User: The target, a DUF177 domain-containing protein from Campylobacterales, offers an acid-rich loop beside a helix, with greasy side chains scattered among the charges. How does a helical minibinder meet such a mixed surface?

The target sequence, possibly one domain of the protein: MKIEFRKLPTVKKDFSTSLLSVKFEGTFCKISSTLAKFETTLRGTIECACCRCSETDTLDLDETFDFLVSDRVHKNEESEDLIIELNNDIIDFDEIIQSEVASFQSEYYLCDTCKENNEDFEKEF

The starting binder: GIRQQIREVRKSIREVKDIKVGIQRDFRFVYQNFPPDDARANAVLATLKLRLAILLRYNRRLKKELKALKEALN

Computed backbone of the complex, before any changes:
């Protein structure tokens, strides 16, 4: 699903989309001529590889994901929220899902077996 | 104490904003200087997208930590 920034509504609009086993849903709206606010959740399952044994496992996602989007450079940000600049004035929801999933997959992860082995090893010392 | 931890978290949030500016500047540079089907440019864009997603998640953790510290202060 893709939306042009200029077509975003000023009244909150619900959205729901999915990619693979992940559902991305929430609301969006313009809050000014140059800013839009997304209030979203990311829920589902993803595949992760254990950092020790490389075995594939699954991880449940349940994340609140709020952010601001702009069609231009904001040089002086006063808000604690990050403003994401659009490069082609298009919001690509599938790309957002893919990037967020990849960010979770980049974290250090140990499967249950490797966690148990690590605990047993510590006890021997 | 708590007040010093709040200052440190706020400093980290400012650093996140500076890093985001750099990532997005690199996005603009690639979009402006390479055709959309350039394989090396697309690999760089994929890396920048991942870095931005990691940074956004870190910022969410910092904001949650800041909220918890402010509540503990009262």
């Amino acid at each position: 699903m893709k939306i042009e920034f200029r077509k975003l509504p000023t009244v909150k609009k619900d959205f729901s989309t999915s990619l693979l086993s992940v559902k991305f849903e929430g609301t969006f709206c313009k809050i000014s001529s140059t800013l839009a606010k997304f209030e979203t959740t990311l829920r589902g399952t993803i595949e992760c590889a254990c950092c020790r044994c490389s075995e594939t496992d699954t991880l449940d996602l349940d994340e609140t994901f709020d952010f601001l989007v702009s069609d231009r450079v904001h040089k002086n940000e006063e808000s604690e929220d990050l403003i994401i600049e659009l490069n082609n004035d298009i919001i690509d929801f599938d790309e957002i899902i893919q990037s967020e999933v990849a960010s979770f997959q980049s974290e250090y992860y140990l499967c249950d077996t490797c966690k148990e082995n690590n605990e047993d090893f510590e006890k021997e010392f | 104490g708590i007040r010093q931890q709040i200052r440190e978290v706020r400093k980290s949030i400012r650093e996140v904003k500076d890093i985001k500016v750099g990532i997005q500047r690199d996005f603009r540079f690639v979009y402006q200087n390479f055709p959309p089907d350039d394989a090396r440019a697309n690999a760089v864009l994929a890396t920048l997208k991942l870095r931005l997603a990691i940074l956004l998640r870190y910022n969410r953790r910092l904001k949650k930590e800041l909220k918890a510290l402010k509540e503990a202060l009262n």

Reply: Its first helix runs along the target loop around L82, and its second lies against the target helix bearing E95, E100 and S103. All the structures and binding outcomes here come from computation, and none from measurement. Each mutant is compared with the reference, the best design up to that point.

User: Any binding penalty from Y31R/N59F?

Reply: None; the prediction is a bonus, and this mutant becomes the reference. On the first helix, R31 keeps the tyrosine's contact with target N87 and adds a hydrogen bond. On the second, F59 covers target D81 as well as L82, which the asparagine already touched. An aromatic ring plausibly suits that leucine, but either mutation could be responsible.

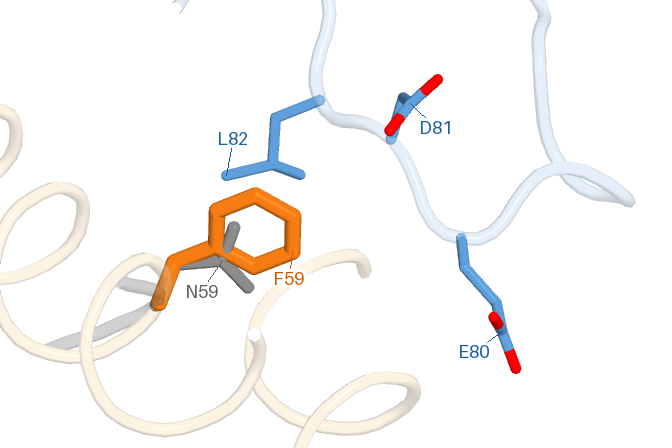
N59F beside target E80, D81 and L82, with the old side chain gray, the new one orange and target residues blue. Throughout, dashed lines are the polar contacts of just the one model drawn; a bond that most other predictions lack is treated as absent in the text.

User: True or false: relative to the reference, K17Y/R57V/K70S would favor binding.

Reply: False; it is predicted to disfavor binding greatly. In the reference, binder K17 hydrogen-bonds to the backbone of target N76 and S79, while R57 and K70 form salt bridges with target E107 and E80. The mutant has no reliable placement, so its contacts are unknown. Stripping positive charges from a partner of this acidic surface is a likely cause.

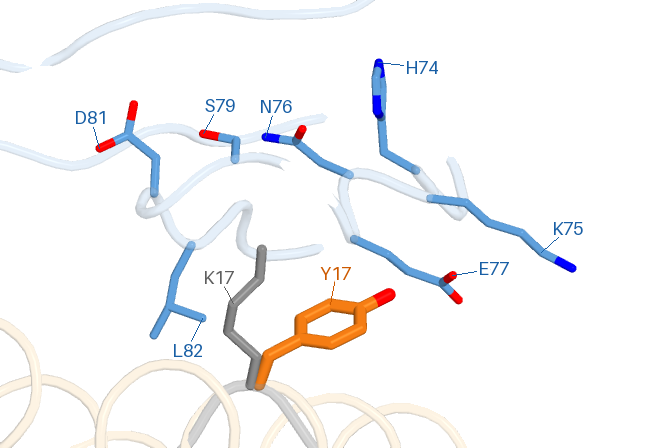
K17Y laid onto the reference pose, near target N76, S79, D81 and L82.

User: Is the effect of I13V/F29Y on affinity enhancing, neutral or detrimental?

Reply: Neutral, as modelled, so the reference stays. Binder I13 only grazes target E80, and the shorter valine loses that touch. Position 29 makes no lasting contact with either ring.

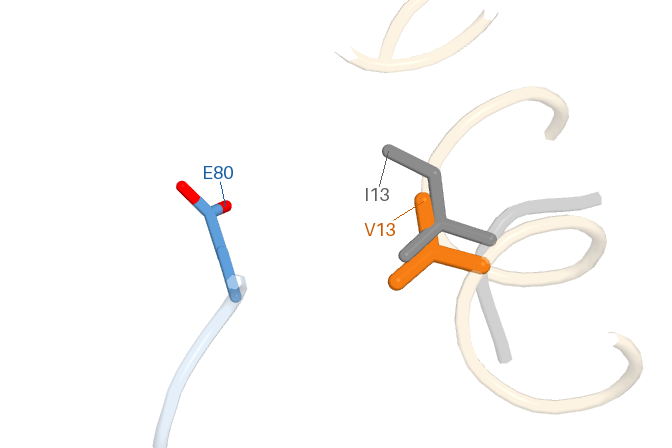
I13V near target E80.

User: Would K17N/L52M be a gain or a loss for binding?

Reply: A predicted loss. The shorter N17 bonds to the backbone of target D81 and I83, giving up the lysine's bonds to N76 and S79. M52 loses the leucine's contact with target I84. Lysine's reach and charge may suit this loop better, though the change at 52 could also contribute.

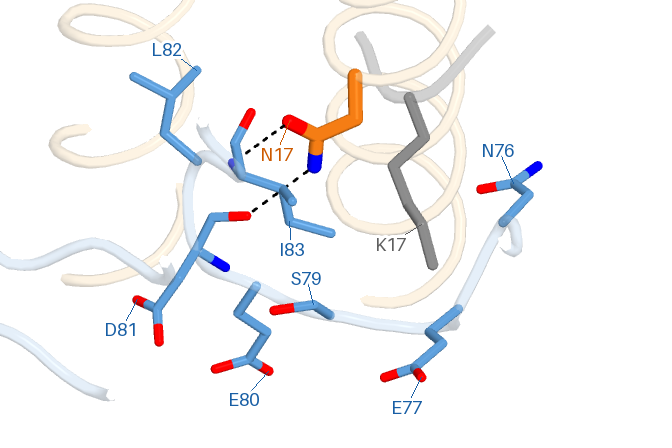
N17 in place of K17, along the target loop from N76 to I83.

User: Does K20L/F27M/T47I carry a binding penalty?

Reply: No, a large computed bonus, and this is the new reference. L20 still rests against target L82 but gives up the lysine's hydrogen bond to the I83 backbone. M27 loses the phenylalanine's contact with target N87, and position 47 stays clear of the target. Meanwhile binder K17 gains bonds to the target's N76 side chain and D81 backbone. Leucine may meet L82 without the cost of burying a charge, but the mutations are not separated, and the contacts alone hardly explain so large an effect.

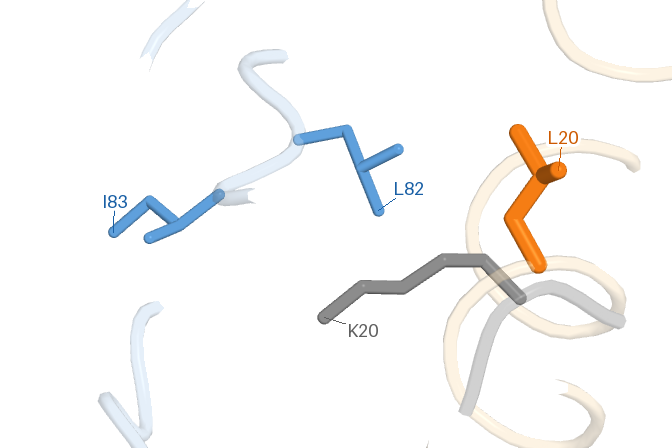
K20L beside target L82 and I83.

User: True or false: V16L/D26A would favor binding.

Reply: False; predicted binding is essentially unaffected, and neither mutation is kept. Both sit on the binder's first helix, without lasting target contact before or after. A new hydrogen bond from binder R57 to target S103 makes no evident difference.

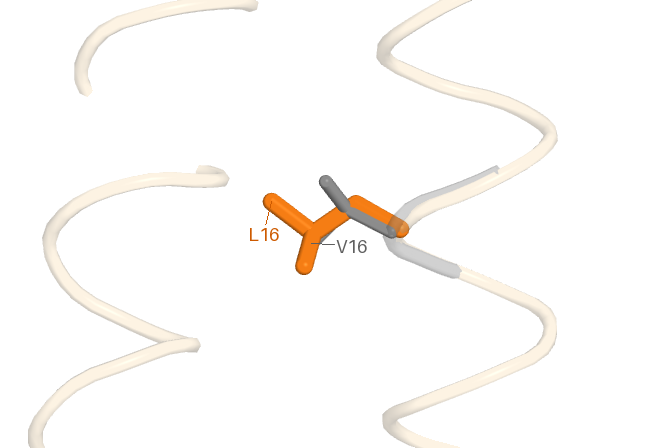
V16L, with no target residue close enough to draw.

User: How would you classify I13V/D18E/Q32E?

Reply: Neutral in the prediction, leaving the reference unchanged. Valine touches target E80 just as I13 does here, and binder positions 18 and 32 stay off the interface. Binder R14 picks up a salt bridge to E80 without clear benefit. The added negative charge is probably tolerated because it does not meet the target.

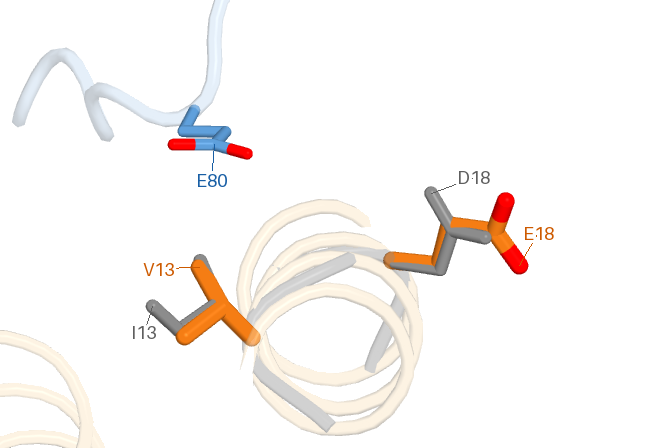
I13V and D18E, with target E80.

User: Gain or loss with Q24F/R28N/L66F?

Reply: A large predicted loss. Binder Q24 hydrogen-bonds to the backbone of target I83 and E85; phenylalanine cannot, and only leans on L82 and I84. N28 bonds to the E85 backbone but forfeits arginine's salt bridge with that residue and its contact with target V73. F66 loses a faint touch on target E80. The binder shifts, and its second helix loses contacts with target E95, S99 and A102. The polar pair at 24 and 28 may therefore help hold it in register.

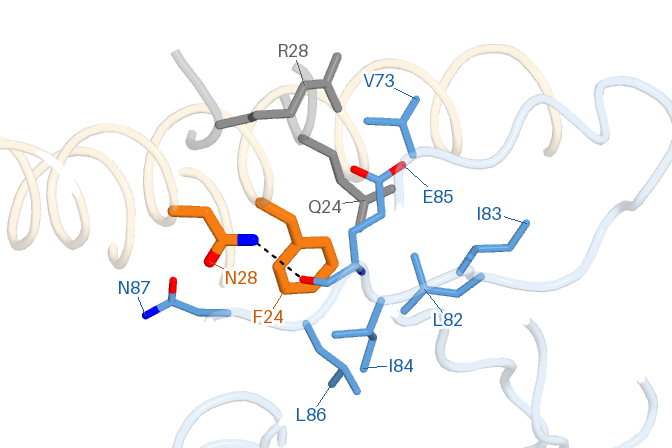
Q24F and R28N beside target V73 and the stretch from L82 to N87.

User: Is there a penalty for I54N/R60I?

Reply: Yes, a modelled penalty. N54 replaces isoleucine's packing against target S103 with a hydrogen bond. I60 still touches target F65 but cannot keep arginine's salt bridge to E100. Arginine offers both a greasy stem and a charged tip, and losing the tip may outweigh the new bond.

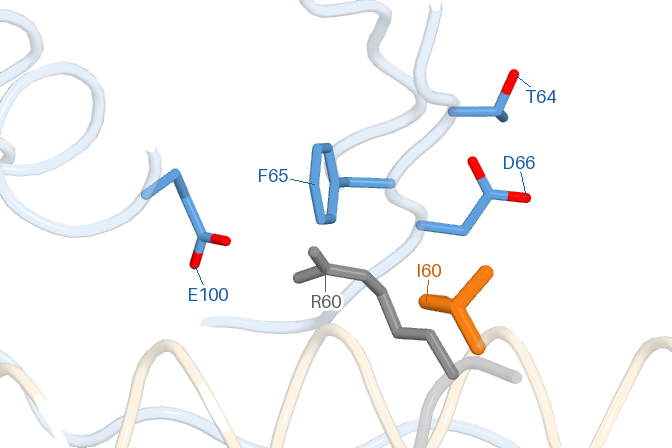
R60I near target F65 and E100.

User: True or false: L20V/A53M would favor binding.

Reply: False; it is expected to disfavor binding strongly. V20 still reaches target L82, while M53 extends beyond alanine's contact with target S99 to E100. Elsewhere, the bonds from binder K17 to target N76's side chain and from binder K64 to target T64 disappear. Methionine may crowd a spot where the helices lie close, or valine may cover L82 less well and form a poorer helix.

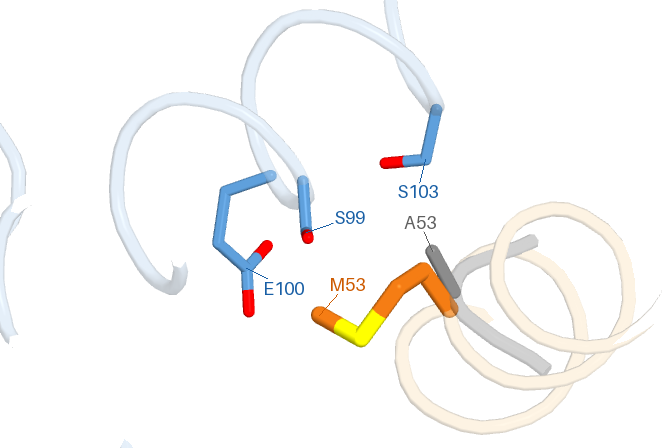
A53M facing target S99, E100 and S103.

User: Enhancing, neutral or detrimental for R60M/K63R?

Reply: Strongly detrimental, by prediction. M60 spreads over target F65, D66 and F67 but loses the E100 salt bridge. R63 reproduces the lysine's interactions with target E80 and D81, so suspicion falls mainly on position 60. As with isoleucine there, nonpolar contact seems a poor substitute for the charge pair.

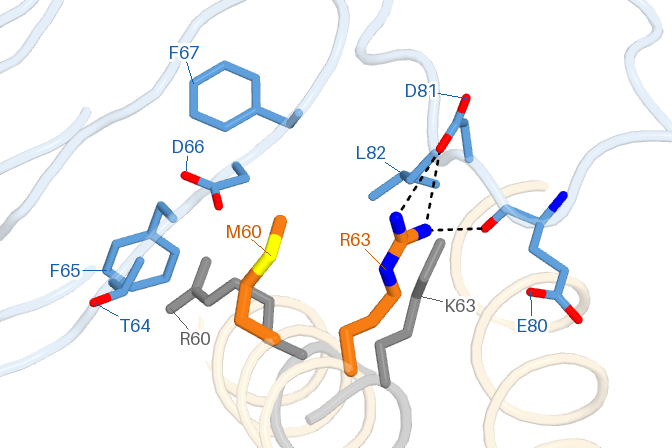
R60M and K63R near target F65, D66, F67, E80 and D81.

User: Would binding gain or lose from Y58H/F59H?

Reply: It is predicted to lose. Binder position 58 stays away from the target. H59 keeps the contact with target L82, also touches D81 and bonds to the E80 backbone, yet binder K17 loses bonds to target N76 and D81. A more polar ring may be a poorer neighbor for leucine, despite its extra contacts.

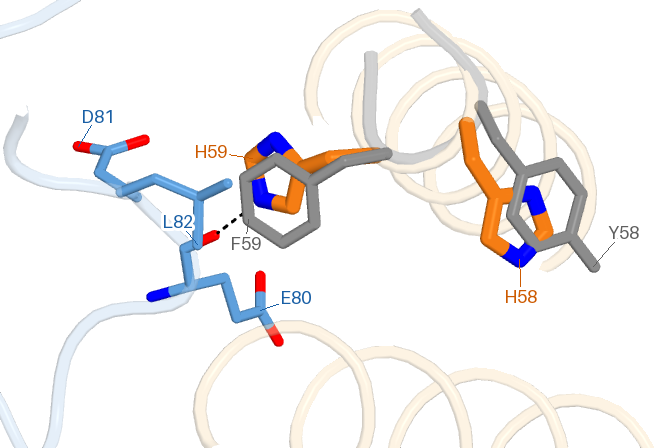
F59H and Y58H, with target E80, D81 and L82.

User: Any penalty from Q24R/R31G/R57D?

Reply: Yes, the prediction shows one. R24 touches target I84 but lacks glutamine's backbone hydrogen bonds, and G31 gives up target N87. D57 replaces arginine's salt bridge to target E107 with a nearby like charge, and loses its contact with F104. The binder also moves. Repulsion is a plausible contributor, but all three mutations remove interactions.

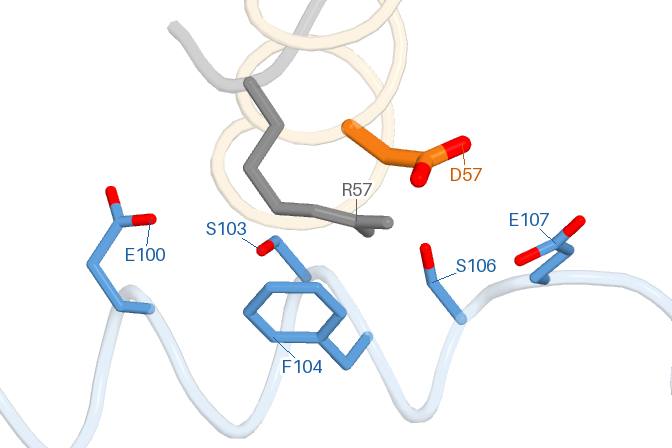
R57D near target S103, F104 and E107.

User: True or false: R14K/F59N would favor binding.

Reply: False; modelled binding weakens. K14 loses arginine's marginal touch on target E80. N59, the starting residue, still meets target L82, while binder K17 again loses bonds to target N76 and D81. Together with the histidine mutant, this suggests that position 59 prefers a large nonpolar side chain, although neither mutant changes it alone.

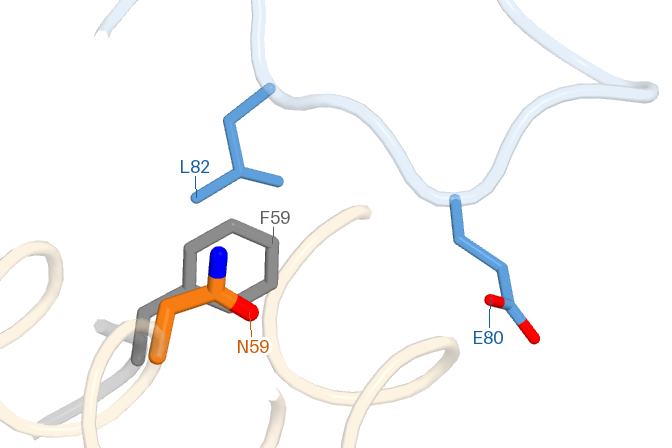
F59N beside target E80 and L82.

User: How does R31I/R57Y/R60K classify?

Reply: As strongly detrimental to predicted affinity. I31 scarcely reaches target N87. Y57 hydrogen-bonds through its backbone to target S103 and lies against E107, without arginine's salt bridge. K60 keeps the bridge to target E100 and bonds to S103, but leaves F65, and the binder shifts. A positive charge at 60 is thus not enough to preserve this arrangement when the other arginines go too.

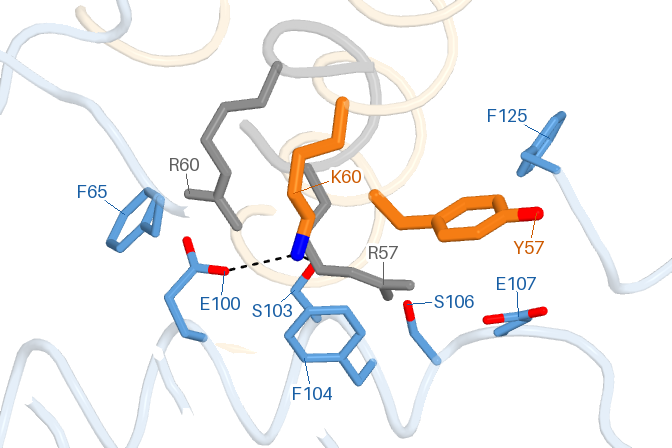
R57Y and R60K among target F65, E100, S103, F104 and E107.

User: Is K17Y/R31Q a gain or a loss?

Reply: A large computed loss. Y17 lies against target N76 and L82 but makes none of the lysine's hydrogen bonds to N76, S79 and D81. Q31 keeps the contact with target N87, which points to position 17 as the likelier cause. Lysine's flexible, charged tip can gather several loop oxygens around it, as a rigid ring cannot.

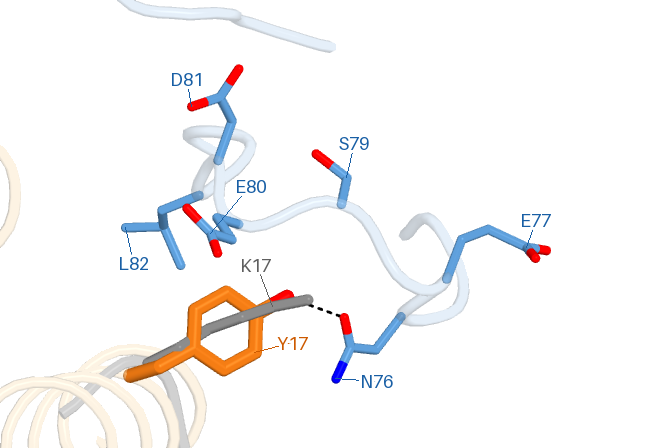
K17Y against the target loop, including N76, S79, D81 and L82.

User: Which design comes out best, and what does this target want from a binder?

Reply: The best carries K20L/F27M/Y31R/T47I/N59F. Its predicted binding is far better than the starting design's, and its interface is modelled with confidence.

Its sequence: GIRQQIREVRKSIREVKDILVGIQRDMRFVRQNFPPDDARANAVLAILKLRLAILLRYFRRLKKELKALKEALN

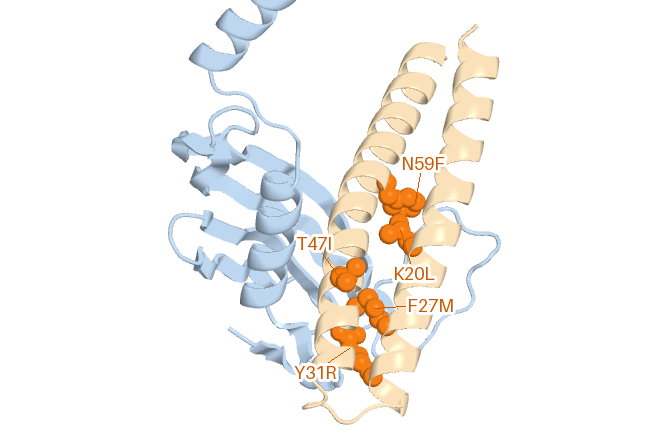
The whole final complex, with the target pale blue, the binder pale orange and side chains that differ from the start as orange spheres.

The predictions favor nonpolar cover for target L82, supplied by binder L20, L56 and F59, with polar anchors around it. On the first helix, they favor lysine at 17 for the loop's oxygens, glutamine at 24 for the backbone of target I83 and E85, and arginine at 28 for E85's charge. Binder R31 touches target N87, though its own contribution is uncertain.

On the second helix, they favor arginines at 57 and 60, each joining an aromatic contact to a salt bridge: target F104 and E107 for the former, F65 and E100 for the latter. Binder K49 and K63 pair with target E95 and D81, and a small residue at 53 appears to suit target S99. Binder positions 13, 16, 18, 26, 29 and 32 tolerate the substitutions tried.

Since every mutant combines mutations, these preferences are inferences. The predictions argue against trading the charged or hydrogen-bonding anchors for greasy bulk, placing an acid near target E107, or making position 59 polar, even when the replacement adds contacts.